The target is a CENP-V/GFA domain-containing protein from Dothideomycetidae.

Target sequence: MSTDQRTTYTANCHCNQIRYTVTLPIALAPAGPGKINKCNCSICTKLGYLLVYPKREDVVFEAGCDAFLKDYYFGKKQKPHRFCGGCGSSVLIDFKDAASERERPFLAMNTRLFKDIDLDEAEYTTFDGRNRLEPAYEF

Starting minibinder sequence: NHMEEVRRALENVQYVLANFRQMSPINFAEFVDQAEEMAEGLEDEELRERLMAQFAAWDKIKDPKPADKHALLQALESLLAAQ

Structure prediction before any mutation:
Amino acid sequence: MSTDQRTTYTANCHCNQIRYTVTLPIALAPAGPGKINKCNCSICTKLGYLLVYPKREDVVFEAGCDAFLKDYYFGKKQKPHRFCGGCGSSVLIDFKDAASERERPFLAMNTRLFKDIDLDEAEYTTFDGRNRLEPAYEF
Amino acid sequence: NHMEEVRRALENVQYVLANFRQMSPINFAEFVDQAEEMAEGLEDEELRERLMAQFAAWDKIKDPKPADKHALLQALESLLAAQ
Repeated sequence: MSTDQRTTYTANCHCNQIRYTVTLPIALAPAGPGKINKCNCSICTKLGYLLVYPKREDVVFEAGCDAFLKDYYFGKKQKPHRFCGGCGSSVLIDFKDAASERERPFLAMNTRLFKDIDLDEAEYTTFDGRNRLEPAYEF
Repeated sequence: NHMEEVRRALENVQYVLANFRQMSPINFAEFVDQAEEMAEGLEDEELRERLMAQFAAWDKIKDPKPADKHALLQALESLLAAQ
């Protein structure tokens, strides 16, 4: 793996109770070629997720900050969506207990919480989770 | 209904076949898990067995590369399209 574009982003929730860094193997556009995933499934749409998928060890919380995270489970209840209990900021999806072992090394991190990033200038991939992933959203 | 499930599965495989190179590893893994669950539930025993053999072979690949993803998707498409 090349490390010449490894980039660390600083992030915090709106109330600043949760503070952390995320290191990606390549820099996000426009600084590098990295792209952000924009899924259209119901939860991603409702929460406004703009996701990147670092390895778990590449996400580092300031000591004690993760105590403010709350969990939302739905569907198979294997992938908690973690958010700040104080301000409601959506922080991450945790795949530790996902059925697929291939997912477990990763977190999905919401780039809306990254500092010093211009989301209007970022590059995006899209994924049609609404039509391609189950369960169907029926509300 | 069996025919509708197979048609929807085929459409999903075709979508992923066109897009897998740009999909996150997470989205690809989610798709495969879902496709396997659909296959396990099929009442058509022959189709179910053939599909499950593909997922068993996929599960043995330790560090899949784009070519491995492509081969899985092509095999799934061929089996589903033959219906």

All structures and effects on binding described here come from computation, not from measurement.

Is the binder mutation E30T favourable or unfavourable for predicted binding? In helix 2 of the starting design, E30 forms a salt bridge with target K79, rests against L133 and lies near the like-charged E103.

Result: Neither; it looks neutral. T30 hydrogen-bonds to target K79 and E103 and still touches L133, while binder Q34 loses its hydrogen bond to the target's R132 backbone. Gains and losses may cancel, and the start remains the working design.

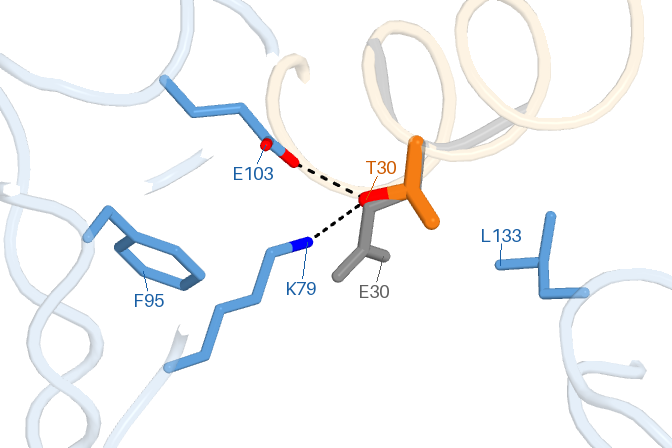
E30T is shown with the old side chain in gray, the new one in orange and target K79, F95, E103 and L133 in blue. Throughout, dashed lines are the polar contacts of just the one model drawn; only those that persist from model to model count as bonds in the text.

Good or bad for predicted binding: S24V? This binder serine sits in the loop before helix 2, against target Y53.

Result: Bad, by a large margin. The candidate cannot be placed reliably on the target, so its contacts are unknown. The branched valine may crowd a spot suited to a small, polar residue. S24 stays.

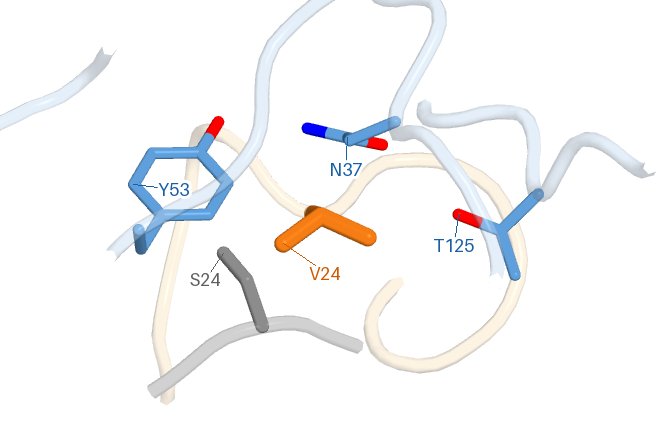
S24V is overlaid on the earlier design's pose, beside target N37, Y53 and T125.

Is the S24L candidate predicted to bind less well than the working design? Here leucine replaces the same loop serine next to target Y53.

Result: Yes, less well, and its placement is uncertain. Both valine and leucine fall short, which suggests that added nonpolar bulk fits poorly here. S24 stays.

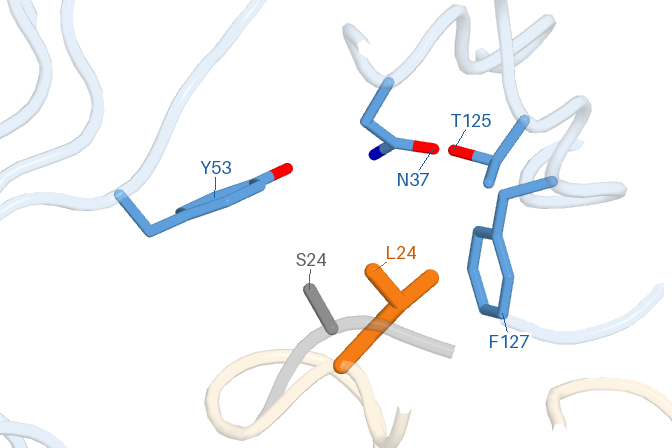
S24L is shown with target N37, Y53, T125 and F127.

How would modelled binding shift if the binder took on N27Y? N27, in helix 2, hydrogen-bonds to target N37 and leans on F127.

Result: No shift is predicted. Y27 keeps target F127 and reaches C39 but gives up the hydrogen bond, and binder Y15 no longer packs against target D128. The ring's new contact may only repay those losses, and N27 stays.

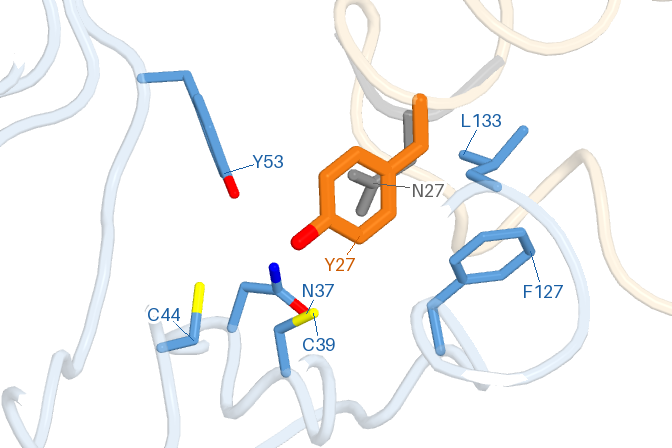
N27Y appears among target N37, C39, C44, Y53, F127 and L133.

Is A29L favourable or unfavourable for computed binding? The binder's small A29, in helix 2, touches target E103.

Result: Favourable, in the prediction. L29 lies against both R102 and E103 of the target. Binder S24 picks up target N37, while binder W58 loses its packing against R102. Leucine probably covers the hydrocarbon stems of the charged side chains better than alanine can. A29L enters the working design.

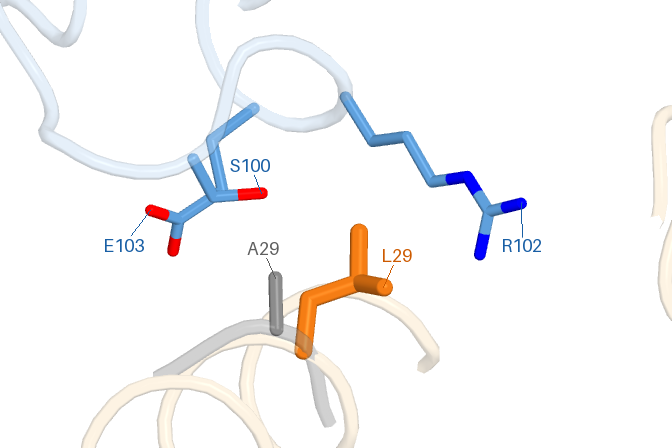
A29L is shown beside target S100, R102 and E103.

Good or bad for predicted binding: E30F? In the working design, E30 pairs with target K79 and sits close to the negative E103.

Result: Bad, as computed. F30 contacts target F95 and E103, but the salt bridge is gone. Binder D33 now lies near the like-charged E103, and binder S24 loses target N37. Since threonine is tolerated here, the likely need is a polar partner for K79, charged or not. E30 stays.

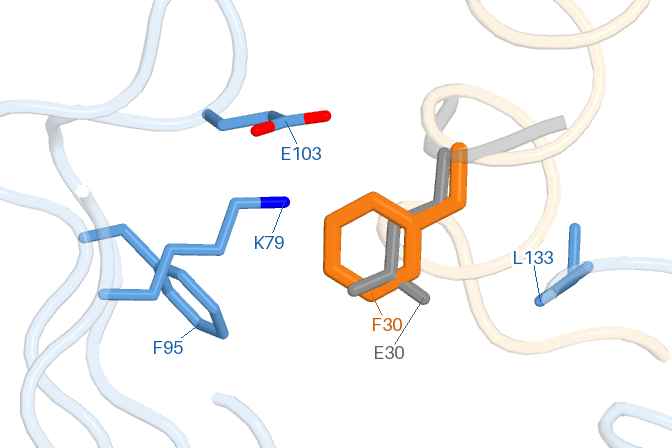
E30F is drawn with target K79, F95, E103 and L133.

Is the Q34R candidate expected to bind less well than the working design? Binder Q34, in helix 2, hydrogen-bonds to the backbone of target R132 and E134 and rests on L133 and E134.

Result: No, it is predicted to bind about as well. R34 touches target L133 and bonds to its backbone instead, and binder F31 also settles against L133. Either long polar side chain seems able to engage this target loop. Q34 stays.

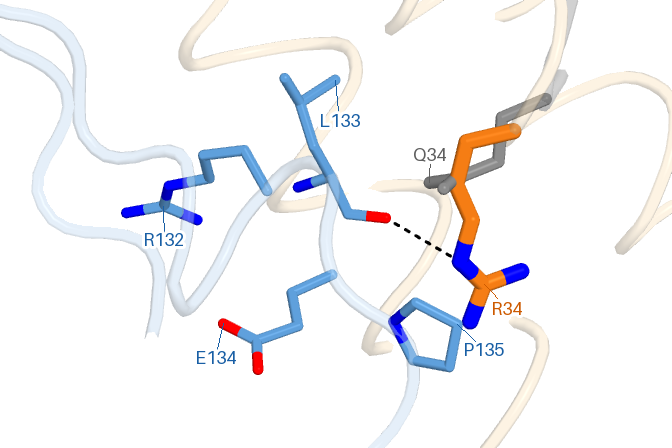
Q34R appears alongside target R132, L133, E134 and P135.

How would predicted binding shift with D33E? Binder D33, in helix 2, only grazes target A99 and S100.

Result: It is expected to stay level. The longer E33 forms a salt bridge with target K79 but also approaches E103, so repulsion may offset attraction. The mutation is not kept.

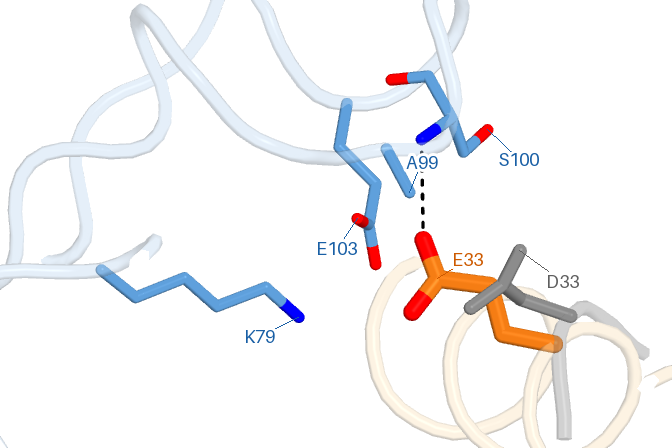
D33E is shown with target K79, A99, S100 and E103.

Is the charge reversal R8E favourable or unfavourable for modelled binding? R8, in the binder's helix 1, makes only glancing contact with target E134.

Result: Neither; the prediction is neutral. E8 has no lasting contact with the target, although binder F31 now packs against target L133 and binder E37 against target K76. Position 8 seems too peripheral to matter much, and R8 stays.

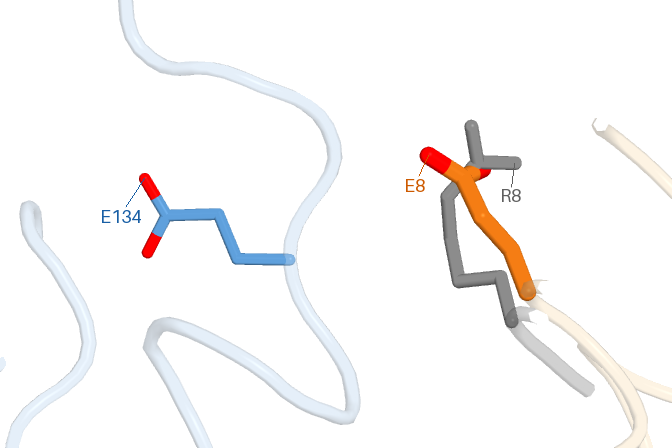
R8E is drawn near target E134.

Good or bad for computed binding: Y15N? Binder Y15, in helix 1, lies against target F127, D128 and R132 and hydrogen-bonds to the D128 backbone.

Result: Bad, with a large predicted loss. No dependable bound arrangement emerges for this candidate. Asparagine probably lacks the reach and surface to replace the tyrosine ring and hydroxyl, and Y15 stays.

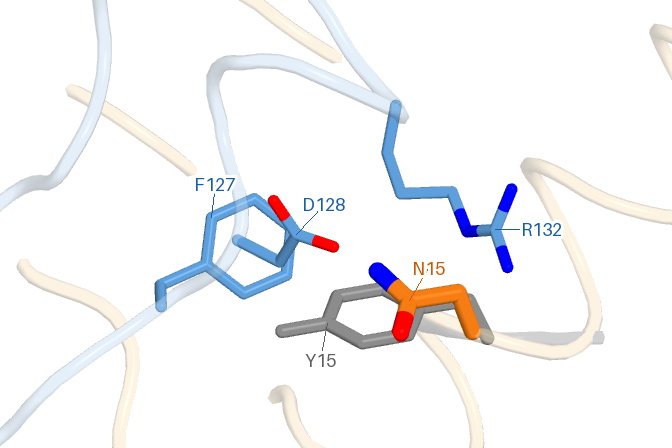
Y15N is shown with target F127, D128 and R132.

Is the I26V candidate expected to bind less well than the working design? Early in helix 2, binder I26 nestles among target Y53, F95, E103 and F106.

Result: No, it is predicted to bind better. V26 keeps the aromatic contacts and lets go of E103, while binder P25 gains contact with target F106. Trimming one carbon may let this end of the helix sit more snugly on the aromatic patch. I26V joins A29L in the working design.

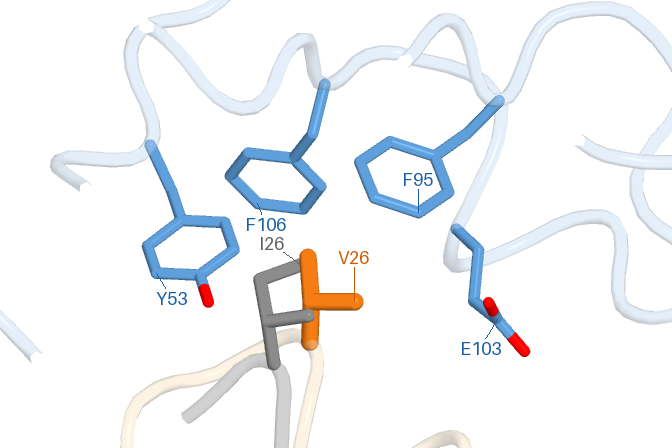
I26V appears among target Y53, F95, E103 and F106.

How would predicted binding shift if the binder took on E11D? E11, in helix 1, just brushes target R132.

Result: The modelled binding holds steady. D11 likewise only skims R132, and binder P64 gains contact with target R102. Shortening an acid at the rim of the interface appears to change little, and E11 stays.

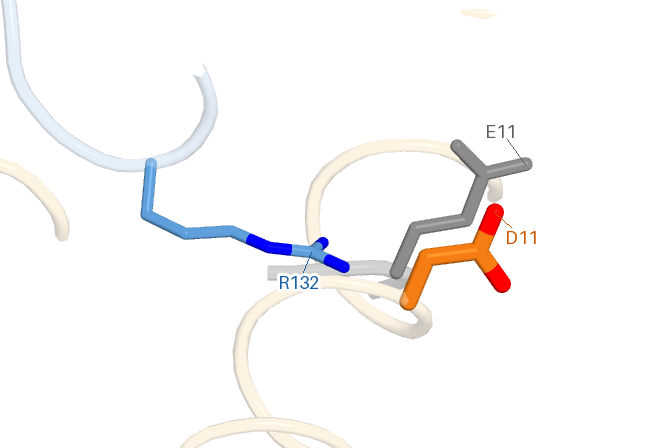
E11D is drawn beside target R132.

Is Y15H favourable or unfavourable for computed binding? Histidine replaces the binder tyrosine that spans target F127, D128 and R132 and bonds to the D128 backbone.

Result: Strongly unfavourable, in the prediction. H15 retains only target R132. Binder P25 loses target F106, and new contacts from binder E30 to target E103 and binder P64 to target R102 do not compensate. Taken with Y15N, this suggests that the site needs tyrosine's length and hydrogen bond, which a smaller ring cannot supply. Y15 stays.

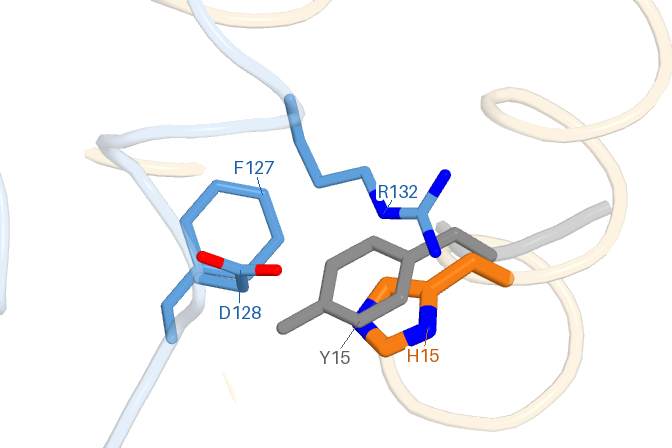
Y15H is shown with target F127, D128 and R132.

Good or bad for predicted binding: F31L? Binder F31, in helix 2, has only marginal contact with target L133.

Result: Good, as computed. L31 packs against target F127 and R132, which binder Y15 also touches, and binder R8 gains a salt bridge with target E134. Leucine's branched shape may fit this surface better than a flat ring. F31L is carried into the working design.

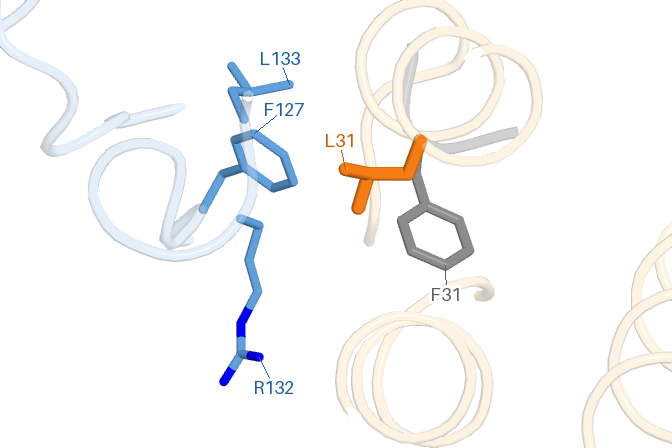
F31L appears with target F127, R132 and L133.

Is the E11Q candidate predicted to bind less well than the working design? The mutation removes the charge from binder E11, which scarcely reaches target R132.

Result: No, it is expected to bind about equally well. Q11 remains at the fringe of R132, while binder N12 gains packing against that arginine. Neither charge nor length seems important among the residues tried here, and E11 stays.

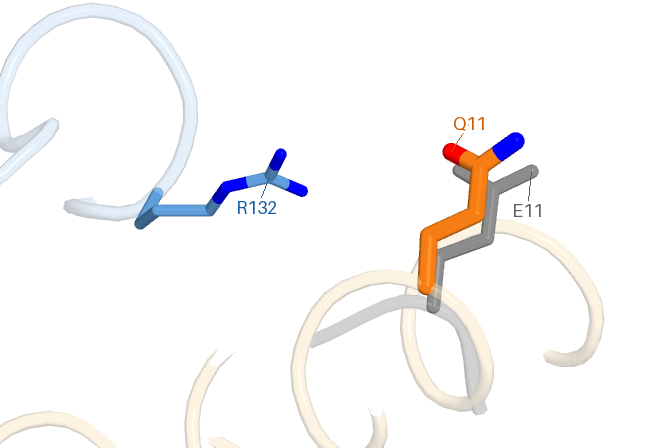
E11Q is shown next to target R132.

How would modelled binding shift with R8G? In the working design, R8 now hydrogen-bonds to the backbone of target N131 and forms a salt bridge with E134.

Result: No real shift is predicted. G8 loses these interactions, while binder L31 gains contact with target L133. As R8E also suggests, the arginine may add little, perhaps because water competes for exposed polar groups. The mutation is not kept.

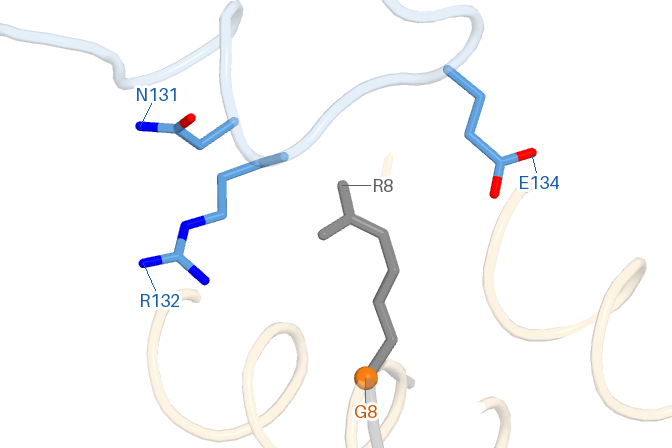
R8G is drawn with target N131, R132 and E134.

Is K60Y favourable or unfavourable for predicted binding? Binder K60, in helix 3, makes no persistent contact with the target.

Result: Neither; it is computed to be neutral. Y60 does not engage the target either, which probably explains the outcome. K60 stays.

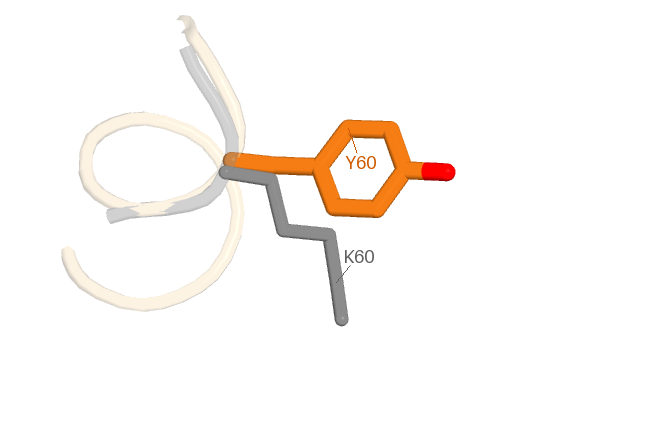
K60Y is shown with no target residue near enough to draw.

The best design overall combines A29L, I26V and F31L. It has a confidently modelled interface and is predicted to bind far better than the start.

Final sequence: NHMEEVRRALENVQYVLANFRQMSPVNFLELVDQAEEMAEGLEDEELRERLMAQFAAWDKIKDPKPADKHALLQALESLLAAQ

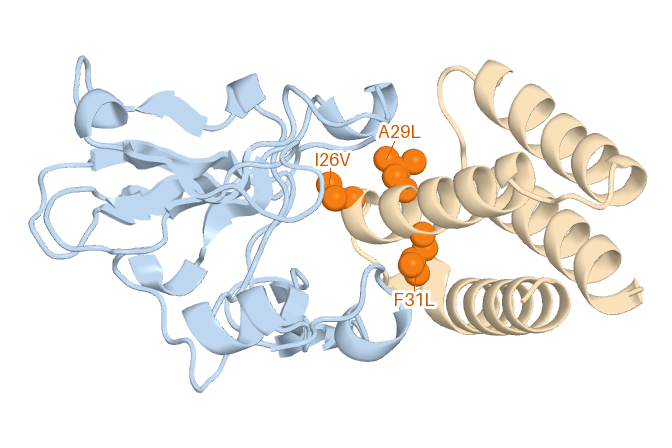
The whole final complex is shown with the target in pale blue, the binder in pale orange and the side chains that differ from the start as orange spheres.

Against this target, the predictions favour well-fitted aliphatic side chains along binder helix 2: valine at 26 on the target's Y53, F95 and F106, leucine at 29 against R102 and E103, and leucine at 31 against F127 and R132. Shape appears to count for more than size, since one of these mutations enlarges a side chain and the other two shrink one. The predictions also favour tyrosine at binder position 15, reaching target F127, D128 and R132, a small serine at 24 beside target Y53, and a polar residue at 30 that can pair with target K79.

They argue against shorter replacements for Y15, bulkier nonpolar residues at 24 and phenylalanine at 30. The mutations tried at binder positions 8, 11, 27, 33, 34 and 60 leave predicted binding about the same, so a salt bridge or hydrogen bond gained or lost is not, on its own, enough to judge a candidate.